# Mutations in a minibinder against a bacterial ABC transporter related protein

The target was an ABC transporter related protein from bacteria.

Target sequence: MPRYMLEVDAIAKVFPVPRKSRPNDPASADPRHRGGAFHAVGELSFAAPAGAIVGLLGDNGAGKTTLLRMLSTALTPTRGSARIDGLDVVRDARAVRKRIGFLSGSTGIYGRLTPREMVSYYGALHGMDASAVRARVAALFAALDIESYADRRNDSLSTGMKQKVSIARTLVHDPAVVIFDEPTTGLDVSAAETVVEILARCRDEGKTVLFSTHHMHEVERLCDHVVVLSRGALRFEGSCQELRARTGEDALDRAFLQVIDRERAPAGARDGDRADDQLGDQERA

Starting binder: MSKEKRDELERLLESVQKYADKYNVSVDEISNKYFEVEDEYDDDVPLAIQAKEAIKKVLKEYDEAQ

Co-folded model of the target and the binder:
Amino acid sequence: MPRYMLEVDAIAKVFPVPRKSRPNDPASADPRHRGGAFHAVGELSFAAPAGAIVGLLGDNGAGKTTLLRMLSTALTPTRGSARIDGLDVVRDARAVRKRIGFLSGSTGIYGRLTPREMVSYYGALHGMDASAVRARVAALFAALDIESYADRRNDSLSTGMKQKVSIARTLVHDPAVVIFDEPTTGLDVSAAETVVEILARCRDEGKTVLFSTHHMHEVERLCDHVVVLSRGALRFEGSCQELRARTGEDALDRAFLQVIDRERAPAGARDGDRADDQLGDQERA
Amino acid sequence: MSKEKRDELERLLESVQKYADKYNVSVDEISNKYFEVEDEYDDDVPLAIQAKEAIKKVLKEYDEAQ
């Protein structure tokens, strides 16, 4: 068995930018815009052991969604590699997809189906036979407290109820690794708390959990390991305790801000980098 | 669930599995594309019509990417 469930090695993603979409105004320029391309994720590396909850922490636009899409096989890296359970996310993508569950804002819910119909459909998609699907759905709906609305149409559900159905869908094939892209965004306090408890349960069942957030309370409560991203770069990797010790801040939100502040450059400091556009043109596609 | 709905879901399942294998992408990604068109149709529009439009969208995207 591999020592690390998740191994990320110098992974990077660069998107071409159409000429009309390129920033022309220095006040709006992101330094990741170089040479007609956007360097969404610069070469970054980290690892996570089996059974850990890993928090991917960063502001909106830090590269969290891009990174999670590469790890879930939804987006091909420009450079570098990643392995899940020893399987390469590019060469072994089919095998990786059997071992992971991925929840994002683009995860669909079919409004005409009920939770039971939807989650059962996804069980069948993952190759489960009918008796295995029935047993798995019953267990998930009991654990997630879905049973009382399991036969109502999805389009009649609250946002929090829909999120629980989406999580049940993500878990139906019993993945060893679960990847959640901001799973509490848009939820009220009560629904967000329920999702946090579900993530902890996944870890308690022995799953490896990777989730993105910008809510420090969720990180502090859940995470064994923290990966801090800012502007596509890794700024910190370690425990919450190590983050506090490195920054000298007891409050995790202040520790986070100190880590990303030290790595920031003023926007004006980069306005004269037409010469650096030549360096950006060395990117590998 | 009705026989008609079950039959439509079975056809959708087979289509999703076929195209996920053909394009080496997750069944979730293909299935999500089918569901993207759901809100564009009234409830009385059969799933087979929605699935047909979603298949066209998937094929167009993969043809353009290749």

All structures and binding outcomes here were predicted by computation, and none was measured.

## Trial 1: Val27Ile

Introducing Val27Ile into the binder left its predicted affinity about the same. In helix 2, both side chains rested against target Leu125 and His126, so the extra methyl group found no new partner. Elsewhere, binder Gln17 gained a hydrogen bond while Leu9, Asn24 and Ser26 lost contacts. The starting design remained the reference, meaning the best design so far.

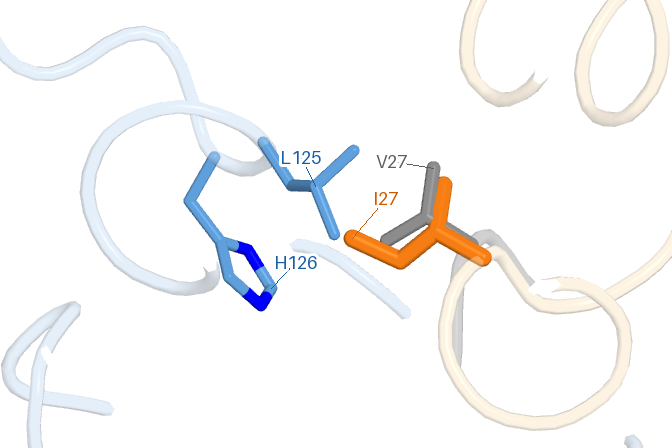
Val27Ile, with the old side chain in gray, the new one in orange, and target Leu125 and His126 in blue. The close-ups each come from a single predicted structure, whose polar contacts are dashed; the text goes by what most predictions agree on, which may be fewer bonds.

## Trial 2: Ser26Lys

Here Ser26Lys was examined, and it diminished predicted binding. The serine, in the loop between helices 1 and 2, lay against target Arg97, whereas the lysine could not be placed reliably. A long, positive side chain beside an arginine may have brought repulsion or crowding, though the uncertain geometry made that only a guess. Ser26 stayed.

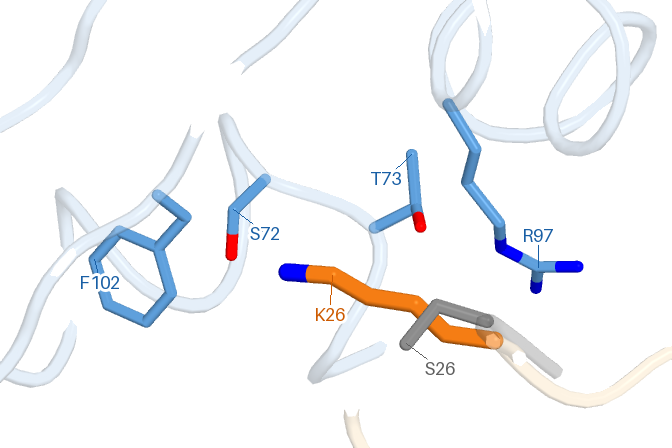
Ser26Lys with target Ser72, Thr73, Arg97 and Phe102.

## Trial 3: Asp44Glu

Modelled binding after Asp44Glu was essentially the same. Neither acid at this loop position made lasting contact with the target, so a longer side chain with the same charge presumably had little to act on. Binder Asn24 lost its hydrogen bond to target Arg94 at no evident cost. The reference was unchanged.

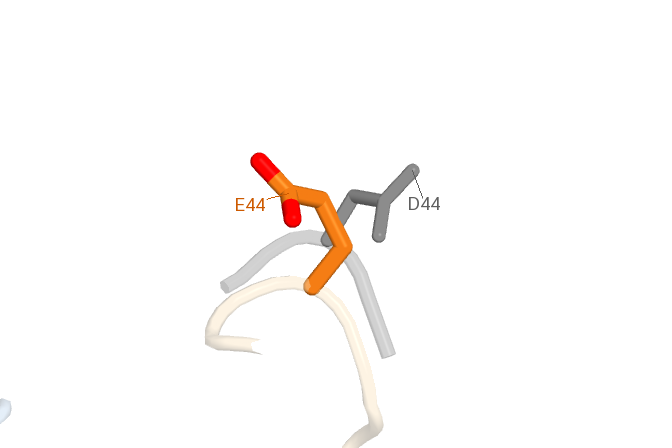
Asp44Glu, with no target residue near enough to be drawn.

## Trial 4: Phe35Ala

The Phe35Ala change helped predicted binding. The phenylalanine in helix 2 had leaned on target Tyr110 and Tyr121, while the alanine sat against Gly108 and Tyr110. Other binder residues also engaged target Tyr110: Leu12 and Tyr34 now touched it, and Ser31 formed a hydrogen bond to it. The bulky ring had probably kept its neighbors from settling around this tyrosine. The variant became the reference.

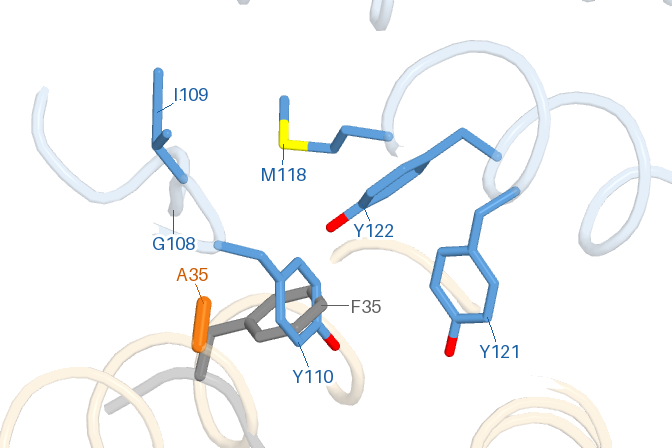
Phe35Ala among target residues including Gly108, Tyr110, Tyr121 and Tyr122.

## Trial 5: Leu13Lys

In silico, Leu13Lys raised affinity for the target by a large margin. From helix 1, the lysine lay against target Tyr121, Ala124 and Leu125, just as the leucine had. The only new feature was binder Asp43 coming near target Asp155, a pairing of like charges, so the contacts did not explain the gain. Possibly the site suited a side chain with a hydrocarbon stem and a charged tip that could reach water. Lys13 was carried forward along with Ala35.

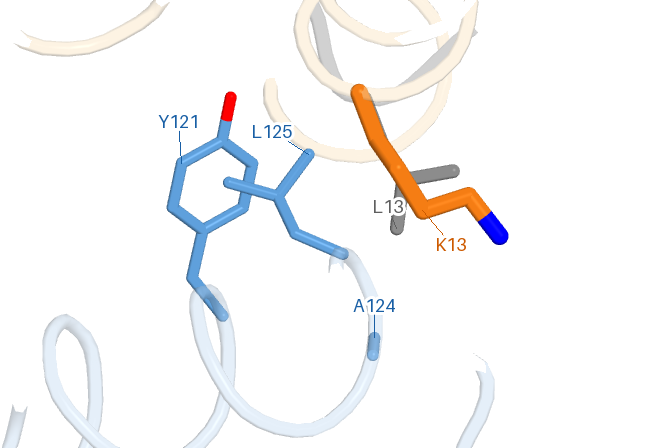
Leu13Lys beside target Tyr121, Ala124 and Leu125.

## Trial 6: Ala35Phe

Introducing Ala35Phe, which restored the original ring, decreased the binder's computed affinity. The phenylalanine kept contact with target Tyr110 and reached Met118 and Tyr122, but gave up Gly108. Binder Leu9 came away from target Tyr121, the backbone of binder Ser31 lost its hydrogen bond to target Tyr110, and binder Glu29 lost a salt bridge to target Arg69. As in trial 4, the ring seemed to make its own contacts at its neighbors' expense. The reference kept Ala35.

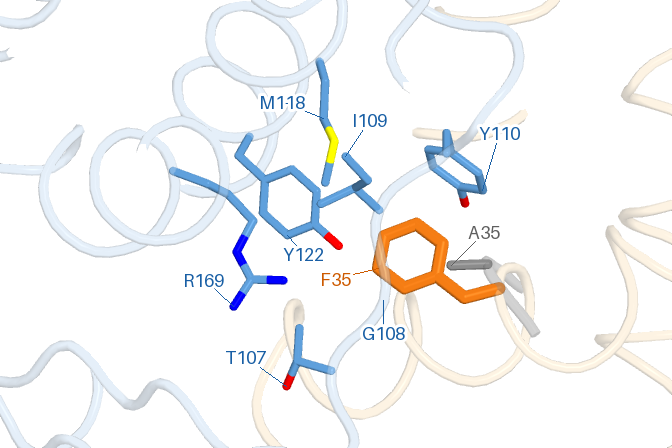
Ala35Phe among target residues including Gly108, Tyr110, Met118 and Tyr122.

## Trial 7: Asn32Glu

This trial examined Asn32Glu, and modelled binding was diminished by it. The asparagine in helix 2 had touched target Thr107 and formed hydrogen bonds to Arg169 and to the backbone of Ser106 and Gly108. Glutamate replaced all of that with a salt bridge to Arg169, while binder Asp28 and Glu29 lost their salt bridges to target Arg169 and Arg69, respectively.

An amide can both donate and accept hydrogen bonds, but a carboxylate can only accept them. The glutamate probably matched the target loop less well and competed with Asp28 for the arginine. Asn32 was retained.

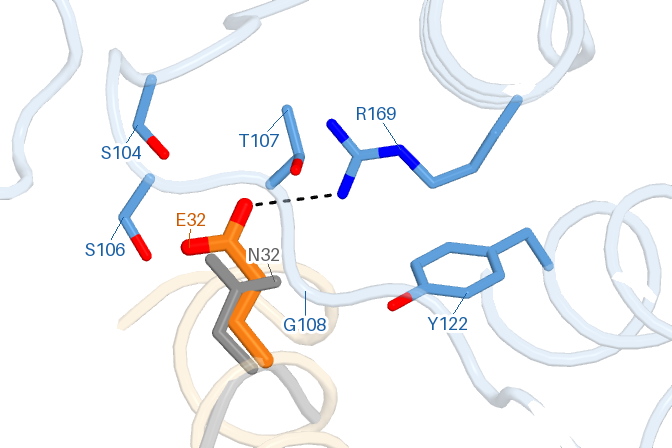
Asn32Glu with target residues including Ser106, Thr107, Gly108 and Arg169.

## Trial 8: Lys5Val

Binding after Lys5Val was predicted to be about the same. The lysine, early in helix 1, had lain against target Glu117 and formed a salt bridge with it, whereas valine had no consistent partner. Exposed salt bridges often contribute little because water solvates the separated charges well, which may have been the case here. The reference kept Lys5.

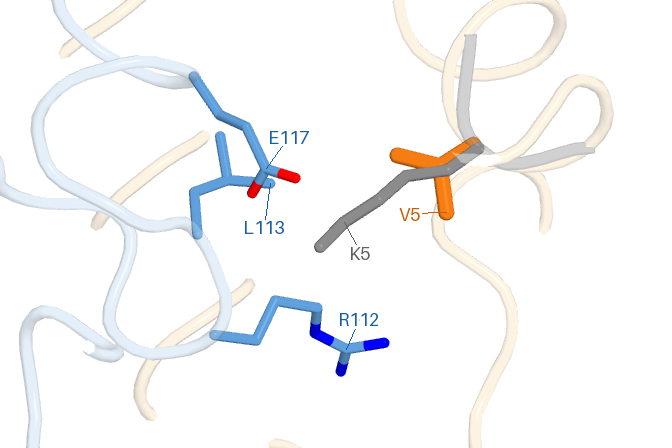
Lys5Val with target Arg112, Leu113 and Glu117.

## Trial 9: Tyr34Phe

The Tyr34Phe change was neutral for computed binding. The binder's tyrosine in helix 2 had rested on target Tyr110, and the phenylalanine only grazed it. Neither the hydroxyl nor the closer contact appeared to matter much, and the mutation was not carried forward.

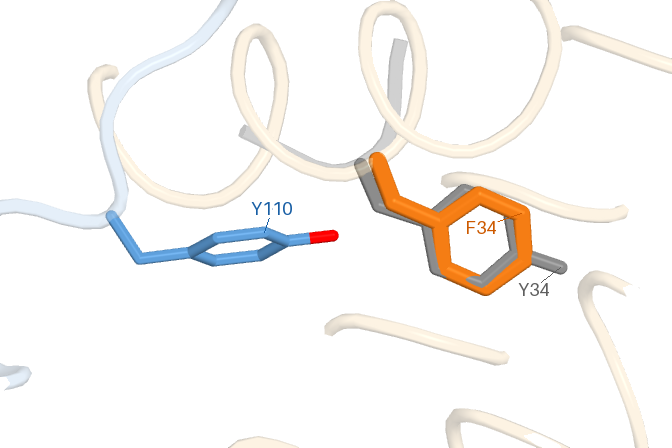
Tyr34Phe and target Tyr110.

## Trial 10: Glu8Phe

In silico, Glu8Phe increased affinity for the target. The glutamate in helix 1 had made no stable contact, but the phenylalanine reached target Tyr110. Binder Lys5 gained contact with target Leu113 and a hydrogen bond to the backbone of Arg112. Binder Asn32 exchanged its contacts with target Ser106 and Thr107 for a hydrogen bond to Tyr122, and binder Leu12 left target Tyr121.

Covering more of Tyr110 with an aromatic ring was a plausible source of the gain, although the surrounding shifts may have contributed. Phe8 joined the reference.

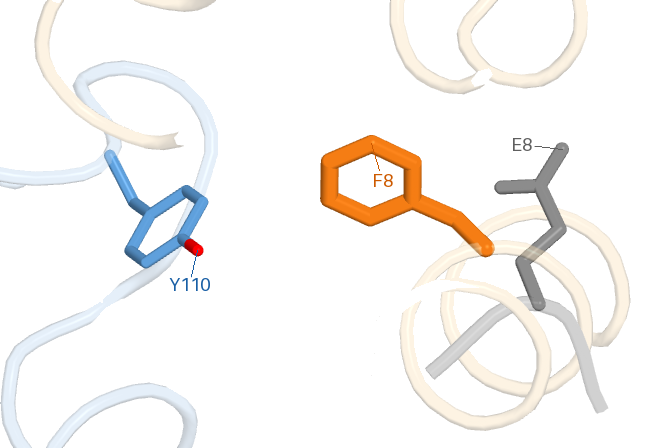
Glu8Phe and target Tyr110.

## Trial 11: Glu38Ala

Introducing Glu38Ala into the binder increased its predicted affinity. The glutamate in helix 2 had lain against target Tyr110, while the alanine held no persistent contact. Binder Lys13 now touched target Tyr121 and hydrogen bonded to it through its own backbone, and binder Asn32 regained target Thr107. The benefit may have come from no longer partly burying a charge beside an aromatic ring, or from letting the helices seat better. Ala38 was carried forward.

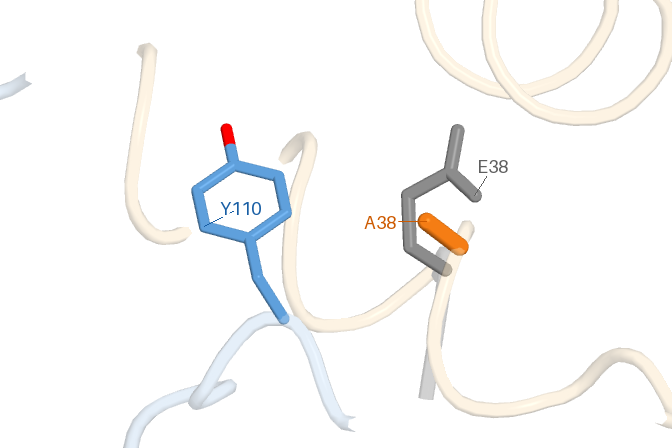
Glu38Ala and target Tyr110.

## Trial 12: Lys13Arg

Next Lys13Arg was examined, and predicted binding was essentially unaffected. Arginine reproduced the lysine's contacts with target Tyr121 and Leu125, including the hydrogen bond from the binder backbone to Tyr121. Binder Asn32 lost its contacts with target Thr107 and Arg169. The result fitted the idea that position 13 suited a long side chain with a positive tip, whichever group carried the charge. Lys13 stayed in the reference.

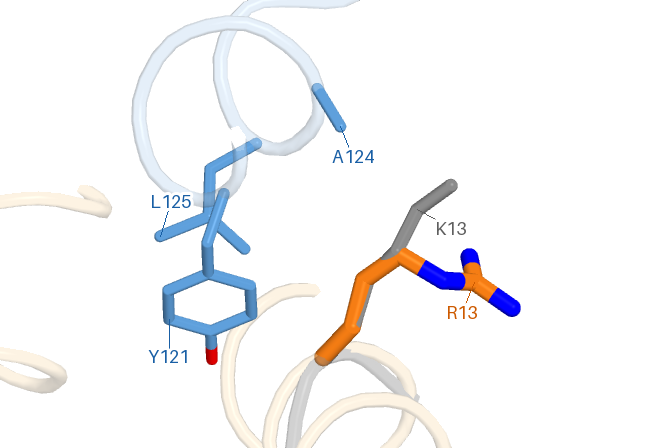
Lys13Arg beside target Tyr121, Ala124 and Leu125.

## Trial 13: Asp28Ser

Computed binding after Asp28Ser was about the same. At this helix 2 position, serine preserved the contact with target Tyr122 and the hydrogen bond to His126, but not the salt bridge to Arg169. Binder Glu29 picked up a contact with target Ala74. The charge therefore seemed dispensable when a small polar residue maintained the other interactions. The reference kept Asp28.

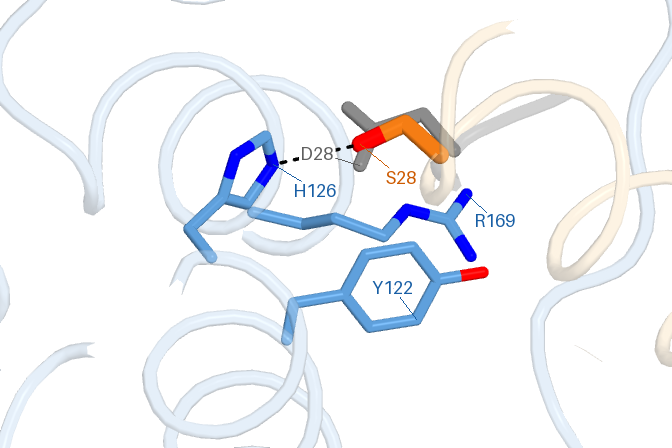
Asp28Ser with target Tyr122, His126 and Arg169.

## Trial 14: Asn24Asp

The Asn24Asp change was neutral for predicted binding. The asparagine, in the loop after helix 1, had hydrogen bonded to target Arg97 through both side chain and backbone. Aspartate kept the backbone bond and formed salt bridges with target Arg94 and Arg97. The cost of stripping water from the charges may have offset their attraction. Asn24 was retained.

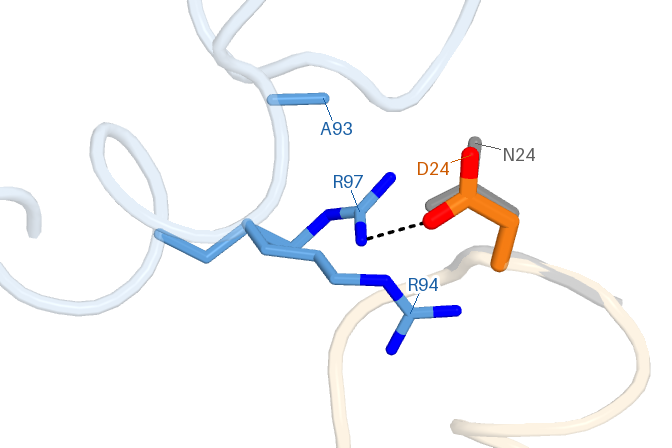
Asn24Asp with target Ala93, Arg94 and Arg97.

## Trial 15: Asn32Gln

In silico, Asn32Gln did not appreciably alter affinity. Glutamine kept hydrogen bonds to target Tyr122 and Arg169 and added others to Ser106 and the backbone of Gly108, but no longer touched Thr107. Binder Glu36 switched from target Thr107 to Ser106, and binder Lys13 stopped resting against target Tyr121. Since the similarly sized glutamate had fared worse in trial 7, albeit in an earlier reference, the neutral amide seemed to matter more than length. Asn32 stayed.

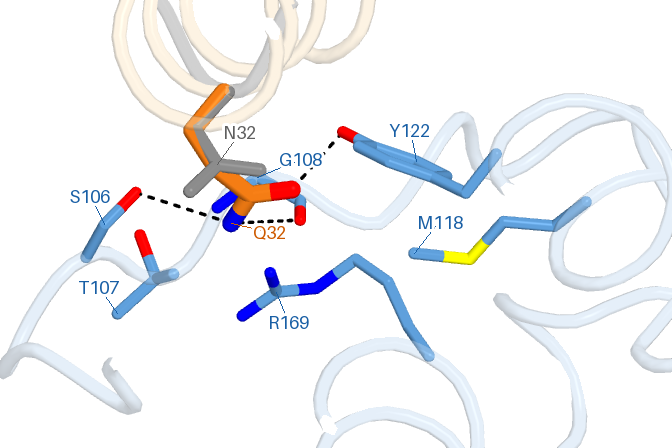
Asn32Gln with target residues including Ser106, Gly108, Tyr122 and Arg169.

## Trial 16: Val45Ala

Introducing Val45Ala left the binder's modelled affinity roughly unchanged. This loop residue hydrogen bonded to target Arg112 through its own backbone, and alanine did the same, which probably explained why trimming the side chain made little difference. The reference kept Val45.

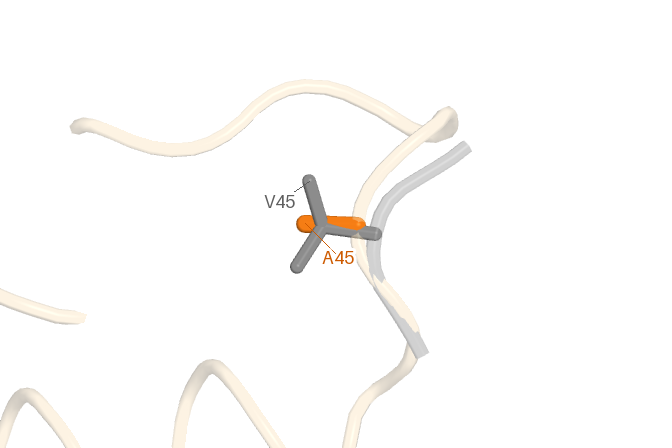
Val45Ala, with no target residue within drawing range.

## The best design and what the target wanted

The best design was the reference established in trial 11, carrying Glu8Phe/Leu13Lys/Phe35Ala/Glu38Ala. It was predicted to bind far better than the start, and its interface was modelled with confidence.

Final binder: MSKEKRDFLERLKESVQKYADKYNVSVDEISNKYAEVADEYDDDVPLAIQAKEAIKKVLKEYDEAQ

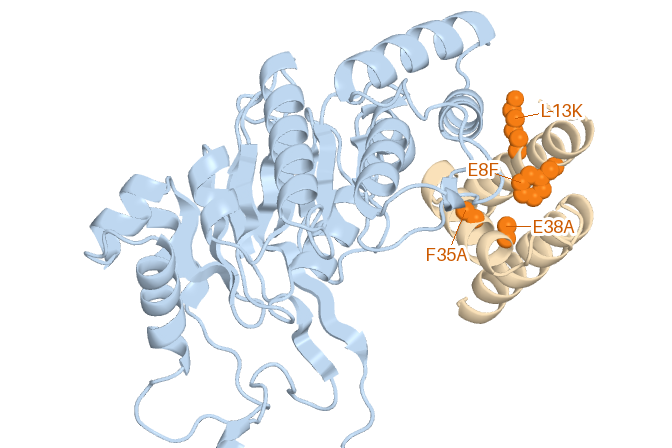
The whole final complex, with the target in pale blue, the binder in pale orange and the side chains that differ from the start as orange spheres.

The predictions favored a binder whose first two helices fitted closely around target Tyr110, Tyr121, Tyr122 and Leu125. Near Tyr110, they preferred an aromatic ring at binder position 8 and a small alanine at 35 and 38, with binder Leu12, Ser31 and Asp39 also contacting that tyrosine. At position 13, lysine in place of leucine gave the largest predicted gain, and arginine served about equally well.

Among the polar contacts, the predictions favored a neutral amide at binder position 32, facing target Tyr122 and Arg169, and the small serine at 26 beside target Arg97. Binder positions 5, 24, 27, 28, 34, 44 and 45 tolerated the replacements tried, and adding or removing a salt bridge was a poor guide to the outcome. The choices to avoid, according to the predictions, were lysine at 26, glutamate at 32 and a bulky ring at 35, along with a return to leucine at 13 or glutamate at 8 or 38.